Minibinder designs against a Stackebrandtia thioesterase-like protein

The target was a fluoroacetyl-CoA-specific thioesterase-like domain-containing protein from Stackebrandtia, possibly a single domain of it.

Target sequence: MRDLTELDPTALQDVSGRVETIVTQADTAQSLGSGDVPVLGTPRVLALAEAAIVMSLTRRIPTTMTTVGTRVRLRHLAAVPLGRMVAARARLRGRDGNKLTFDISLVDGDNNLVADGEIERALVDRADFLTRLD

Starting binder sequence: RKTEEEELEEFKEMIDDAVKALKKYAGLAEKAKSERRLALIRDSVEAFKEQVESQGASFMEALEDDDDEETKEVKKAYEKLIKELEEFLEKLQ

All structures and binding outcomes described here were computed predictions, not measurements.

The first design made two substitutions in the starting binder, K2Y and Y25F. K2 had sat in a loop near the like charge of target R59, and Y25, in helix 1, had packed against target A127 and L130. The predicted effect on binding was essentially nothing. Y2 rested against target R59 and F25 added target R126 to its contacts, but binder S58 lost its hydrogen bond to R59. Gains and losses may have cancelled, and the starting binder remained the current lead.

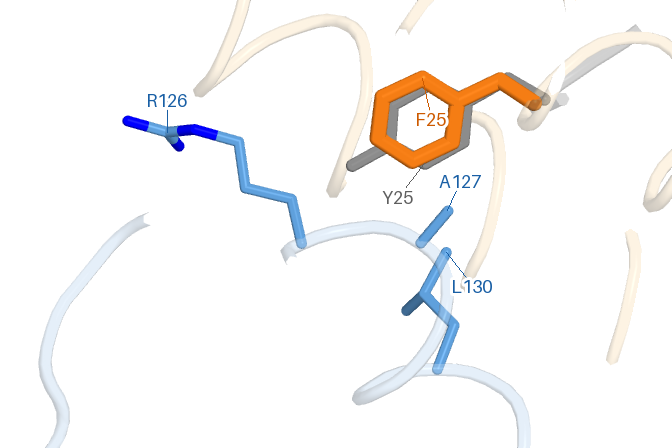
Y25F beside target R126, A127 and L130, with the old side chain in gray, the new one in orange and target residues in blue. Each close-up shows one of several predicted models, with close polar atoms joined by dashes; the text goes by what most predictions agree on, which may be fewer bonds.

F48N changed a helix 2 residue that had lain against target T63 and R126. Checked computationally, it looked like a downgrade. The model could not place N48 with confidence, so its contacts were unknown. A small polar amide was probably a poor replacement for a broad aromatic surface.

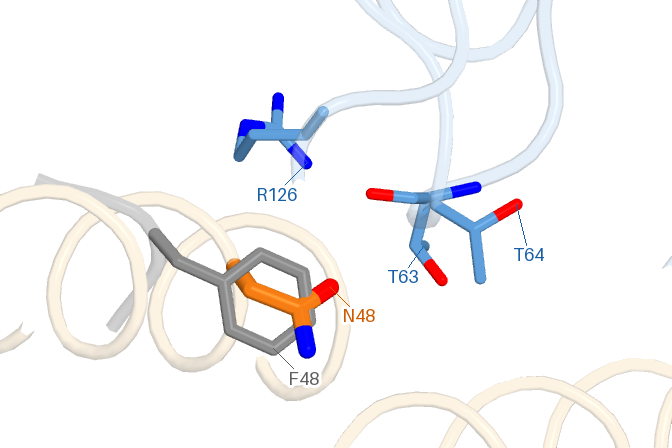
F48N with target T63, T64 and R126.

F59S replaced a helix 2 phenylalanine that had packed against target R59. Predicted binding came out much stronger, and this design became the current lead. The serine only grazed the arginine, but other contacts shifted. Binder K24 formed a salt bridge with target D128, binder F48 reached target T64, and binder Q51 met target T63. Binder M14 lost its backbone hydrogen bond to T63, and binder L40 drew away from target L130 and L133. Removing the ring may have let the helices settle into a better fit.

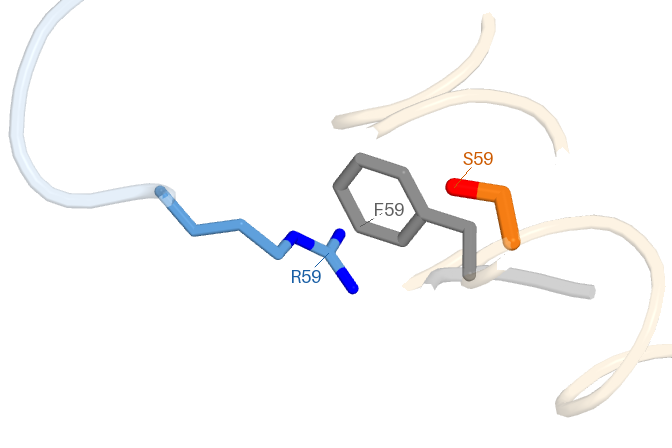
F59S with target R59.

D17E and Y25F were tried together in helix 1. D17 had formed a salt bridge with target R2, while Y25 had contacted target A127 and L130. The pair reduced predicted binding relative to the current lead. E17 kept the salt bridge, F25 again added target R126, and binder A21 touched target T64. These contacts did not explain the decline, and neither substitution could be blamed alone.

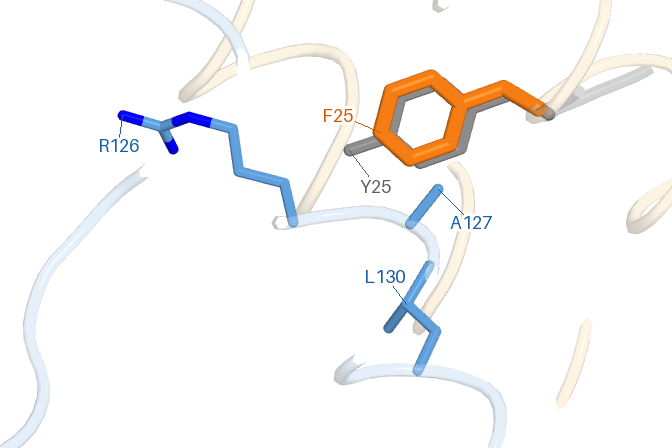
Y25F with target R126, A127 and L130.

E7D shortened a helix 1 side chain that had made a salt bridge with target R59. In the model, this looked like a step down. D7 held no lasting contact with the target, and the hydrogen bond from binder S58 to R59 also disappeared. Aspartate carried the same charge but, being one methylene shorter, apparently could not reach the arginine.

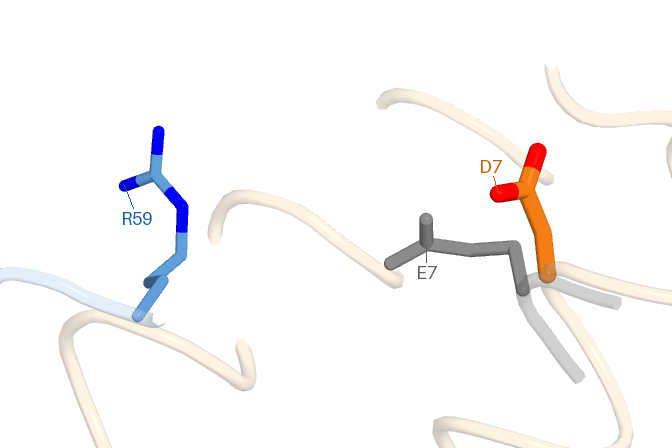
E7D with target R59.

S58G removed the helix 2 side chain that had hydrogen-bonded to target R59. Computed binding was weaker than for the current lead. G58 made no stable contact with the target. The lost interaction was the likely cause, and glycine may also have loosened the helix.

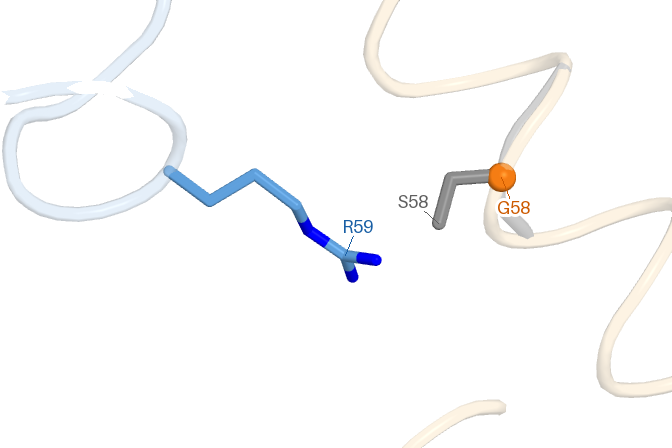
S58G with target R59.

L40F enlarged a helix 2 residue that had only brushed target L130 and L133. The substitution sharply reduced predicted binding. F40 did pack against both leucines, but farther along the helix, binder Q51 and Q55 stopped packing against target T63, with Q55 hydrogen-bonding to it instead. The ring may have wedged the helix out of position, so that closer local contact cost a better overall fit.

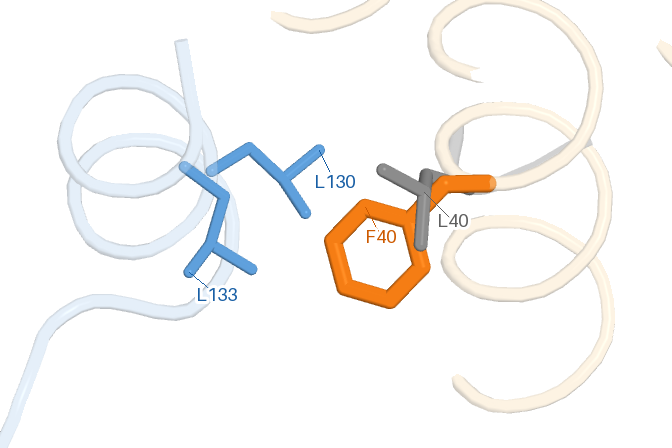
L40F with target L130 and L133.

Q51Y put an aromatic ring where a helix 2 glutamine had rested on target T63. The calculation showed a downgrade. Y51 lay against target R126 instead, while binder D17 gained contacts with T63 and binder L40 with target L130. Meanwhile, binder F48, Q55 and S58 lost their respective contacts with target T64, T63 and R59. The tyrosine seemed too bulky to fit without disturbing its neighbors.

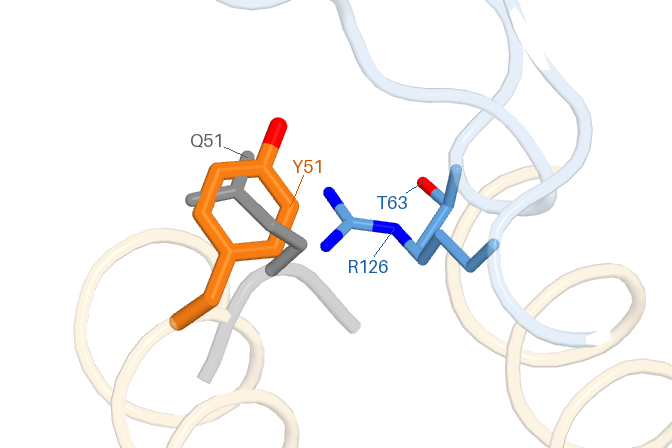
Q51Y with target T63 and R126.

S58F exchanged the serine that had hydrogen-bonded to target R59 for phenylalanine. Predicted binding came out stronger, and this design became the current lead, with F59S retained. F58 packed against the arginine. An aromatic face can cover an arginine's long side chain and attract its positive charge, which plausibly outweighed the lost hydrogen bond.

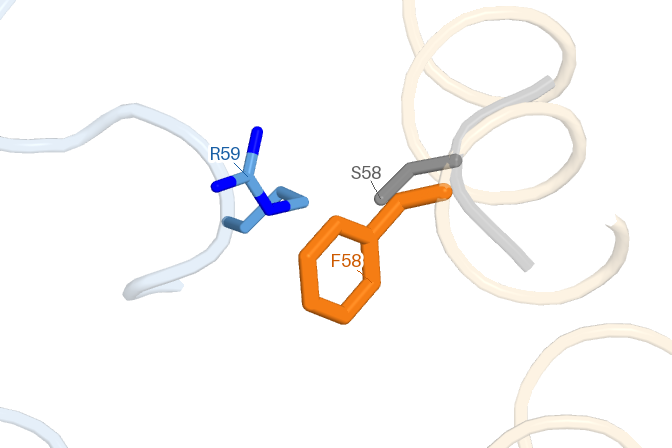
S58F with target R59.

F58V then replaced that ring on target R59 with a small branched side chain. It reduced predicted binding by a large margin. V58 scarcely reached the arginine, and binder F48 and Q51 lost their packing on target T64 and T63, respectively. Binder E7 regained its salt bridge to R59 and binder L40 touched target L130, but binder K2 came near the like charge of R59. Hydrophobicity alone seemed insufficient here, since valine offered neither the ring's reach nor serine's hydrogen bond.

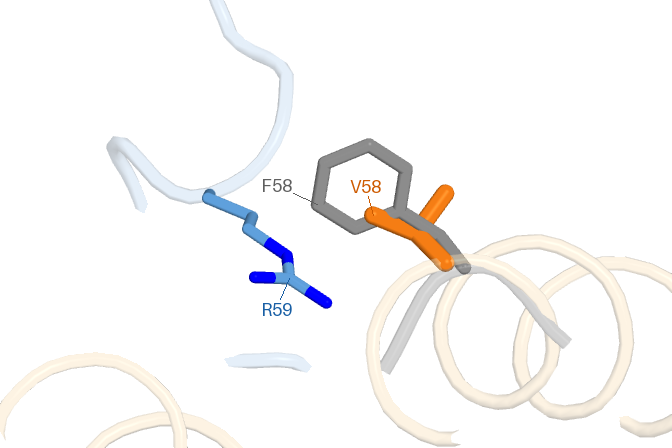
F58V with target R59, with the old binder laid onto the new pose.

S44F and Q55D were combined in helix 2. S44 had touched target L130, and Q55 had packed against target T63. Modelled together, they looked like an upgrade, and both were carried into the current lead. F44 spread across target F129, L130 and L133, and D55 hydrogen-bonded to T63. Binder E7 and E10 formed salt bridges with target R59, though binder K2 also approached it. Binder L28 and R37 lost their packing on target A127 and L130, respectively. A ring on a hydrophobic patch and a carboxylate beside a threonine both made chemical sense, but their contributions could not be separated.

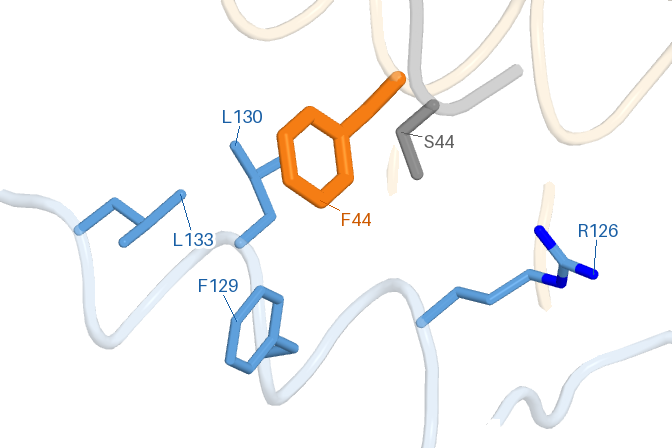
S44F with target R126, F129, L130 and L133.

Y25F was next tried alone, removing just the hydroxyl from the tyrosine that lay on target A127 and L130. Binding was predicted to be weaker than for the current lead. F25 kept those contacts and added target R126, while binder K24 lost touch with target M1. The hydroxyl may have helped position the ring, although no hydrogen bond to the target was evident. The earlier neutral result could have reflected compensation by K2Y or the different background.

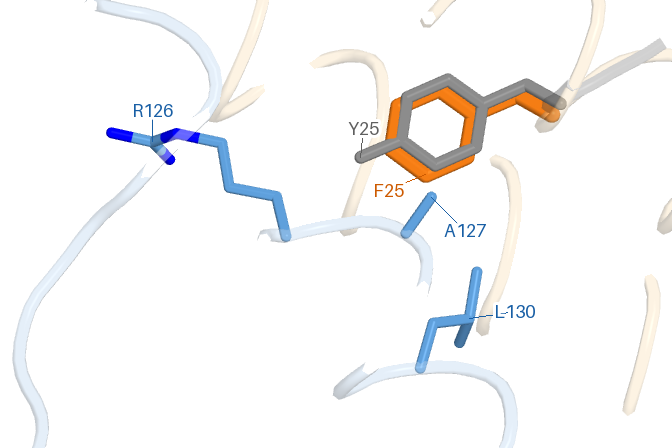
Y25F with target R126, A127 and L130.

E9A changed a helix 1 residue that had made no consistent contact with the target. It did essentially nothing to predicted binding, and the current lead was kept. A9 also stayed clear of the target. Binder E10 lost its salt bridge to target R59, and binder D17 and K24 stopped packing on target R2 and M1, respectively, which suggested that those contacts mattered little.

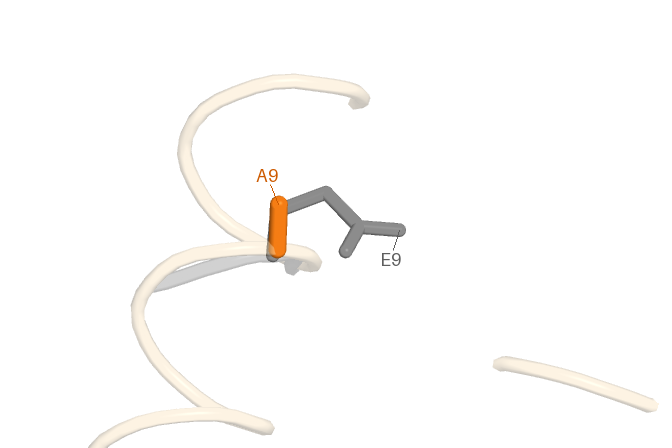
E9A, with no target residue close enough to be drawn.

E46A and F48M were paired in helix 2. E46 had not engaged the target, whereas F48 had packed against target T63, T64 and R126. The prediction was a major downgrade. A46 remained out of contact, and M48 kept T64 and R126 but lost T63. Binder F44 picked up R126, but binder Q51 lost it, binder D55 lost its hydrogen bond to T63, and binder D17 stopped packing on target R2. The changes pointed toward position 48, though this pair alone could not establish that.

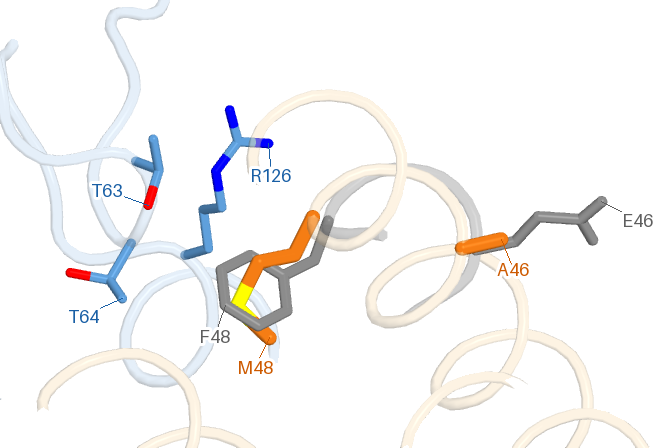
F48M and E46A with target T63, T64 and R126.

F48M by itself isolated the loss of the ring that had spanned target T63, T64 and R126. Computed binding came out far weaker than for the current lead. M48 again missed T63, the Q51 and D55 contacts were lost as before, and binder E10 parted from target R59. This substitution was thus enough to cause a large drop. As with asparagine, a flexible side chain probably could not replace the flat, rigid ring.

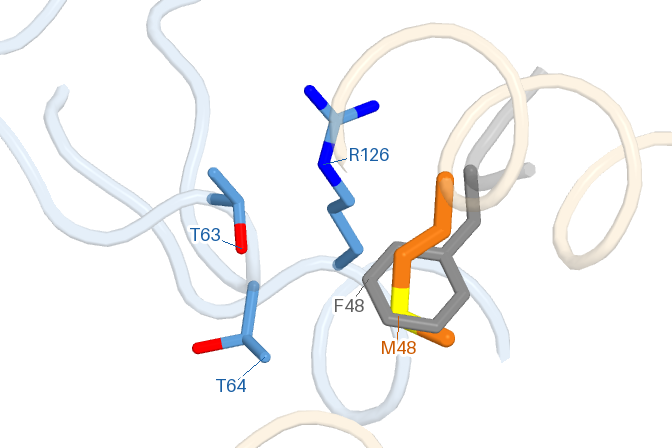
F48M with target T63, T64 and R126.

L28M altered a helix 1 residue that had rested on target T131. In the model it looked like a wash, leaving the current lead unchanged. M28 reached target A127 and L130 as well as T131, while binder I41 lost contact with L130. The methionine appeared to redistribute the hydrophobic packing without improving it.

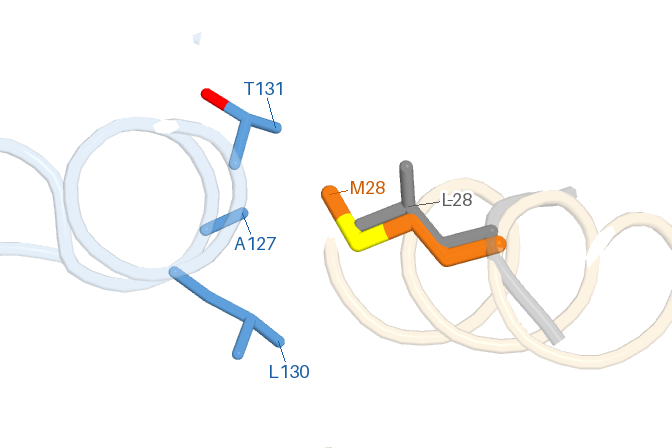
L28M with target A127, L130 and T131.

D43A was combined with F48M. D43, in helix 2, had had no persistent target contact, and F48 had covered target T63, T64 and R126. Predicted binding came out weaker than for the current lead. A43 stayed off the target, and M48 once more lost T63. Binder F44 gained R126 as binder Q51 lost it, and binder R37 packed against target L130. The D55 hydrogen bond survived, which may explain why the drop was smaller than with F48M alone.

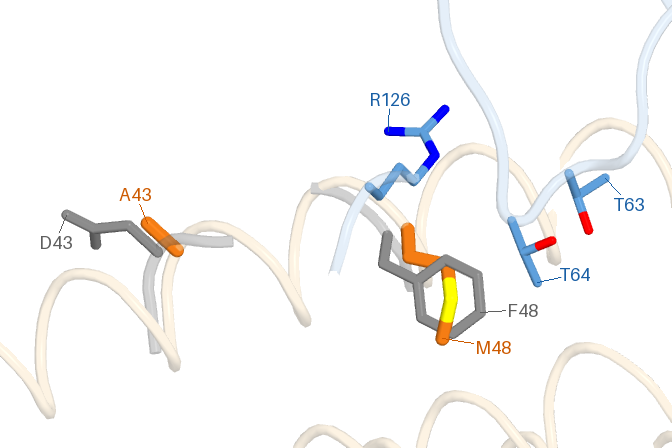
F48M and D43A with target T63, T64 and R126.

The best design overall carried S44F, Q55D, S58F and F59S. It was predicted to bind far better than the starting binder, with a confidently modelled interface.

Final binder sequence: RKTEEEELEEFKEMIDDAVKALKKYAGLAEKAKSERRLALIRDFVEAFKEQVESDGAFSMEALEDDDDEETKEVKKAYEKLIKELEEFLEKLQ

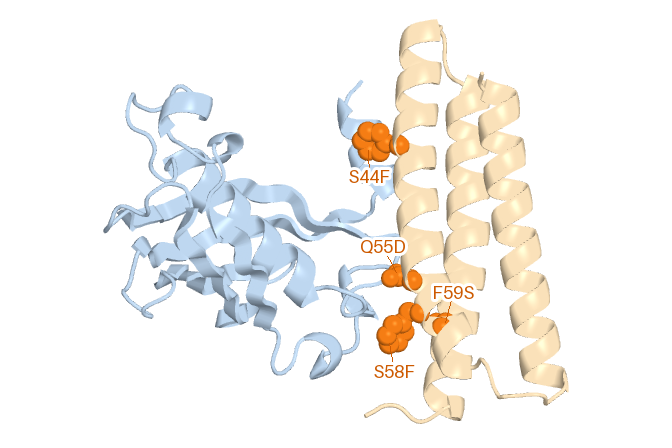
The final complex, with the target in pale blue, the binder in pale orange and side chains that differ from the start as orange spheres.

The predictions favored a binder that covered the hydrophobic face of the target helix and held the loop residues R59, T63 and T64. Binder F48 was central, spanning target T63, T64 and R126, with binder Y25 on target A127 and L130. Binder F44 on target F129, L130 and L133 and binder D55 at target T63 were favored as a pair. Around target R59, the preferred binder residues were an aromatic ring at 58, a small serine at 59 and a full-length glutamate at 7. Salt bridges from binder D17, K24 and R37 to target R2, D128 and D134, respectively, completed the modelled interface.

The predictions argued against replacing the ring at binder position 48, removing the hydroxyl at 25, placing glycine or valine at 58, and adding aromatic bulk at 40 or 51. Alanine at 9 and methionine at 28 were tolerated. New contacts often came at the cost of others, so the fit of the whole interface appeared to matter more than local packing.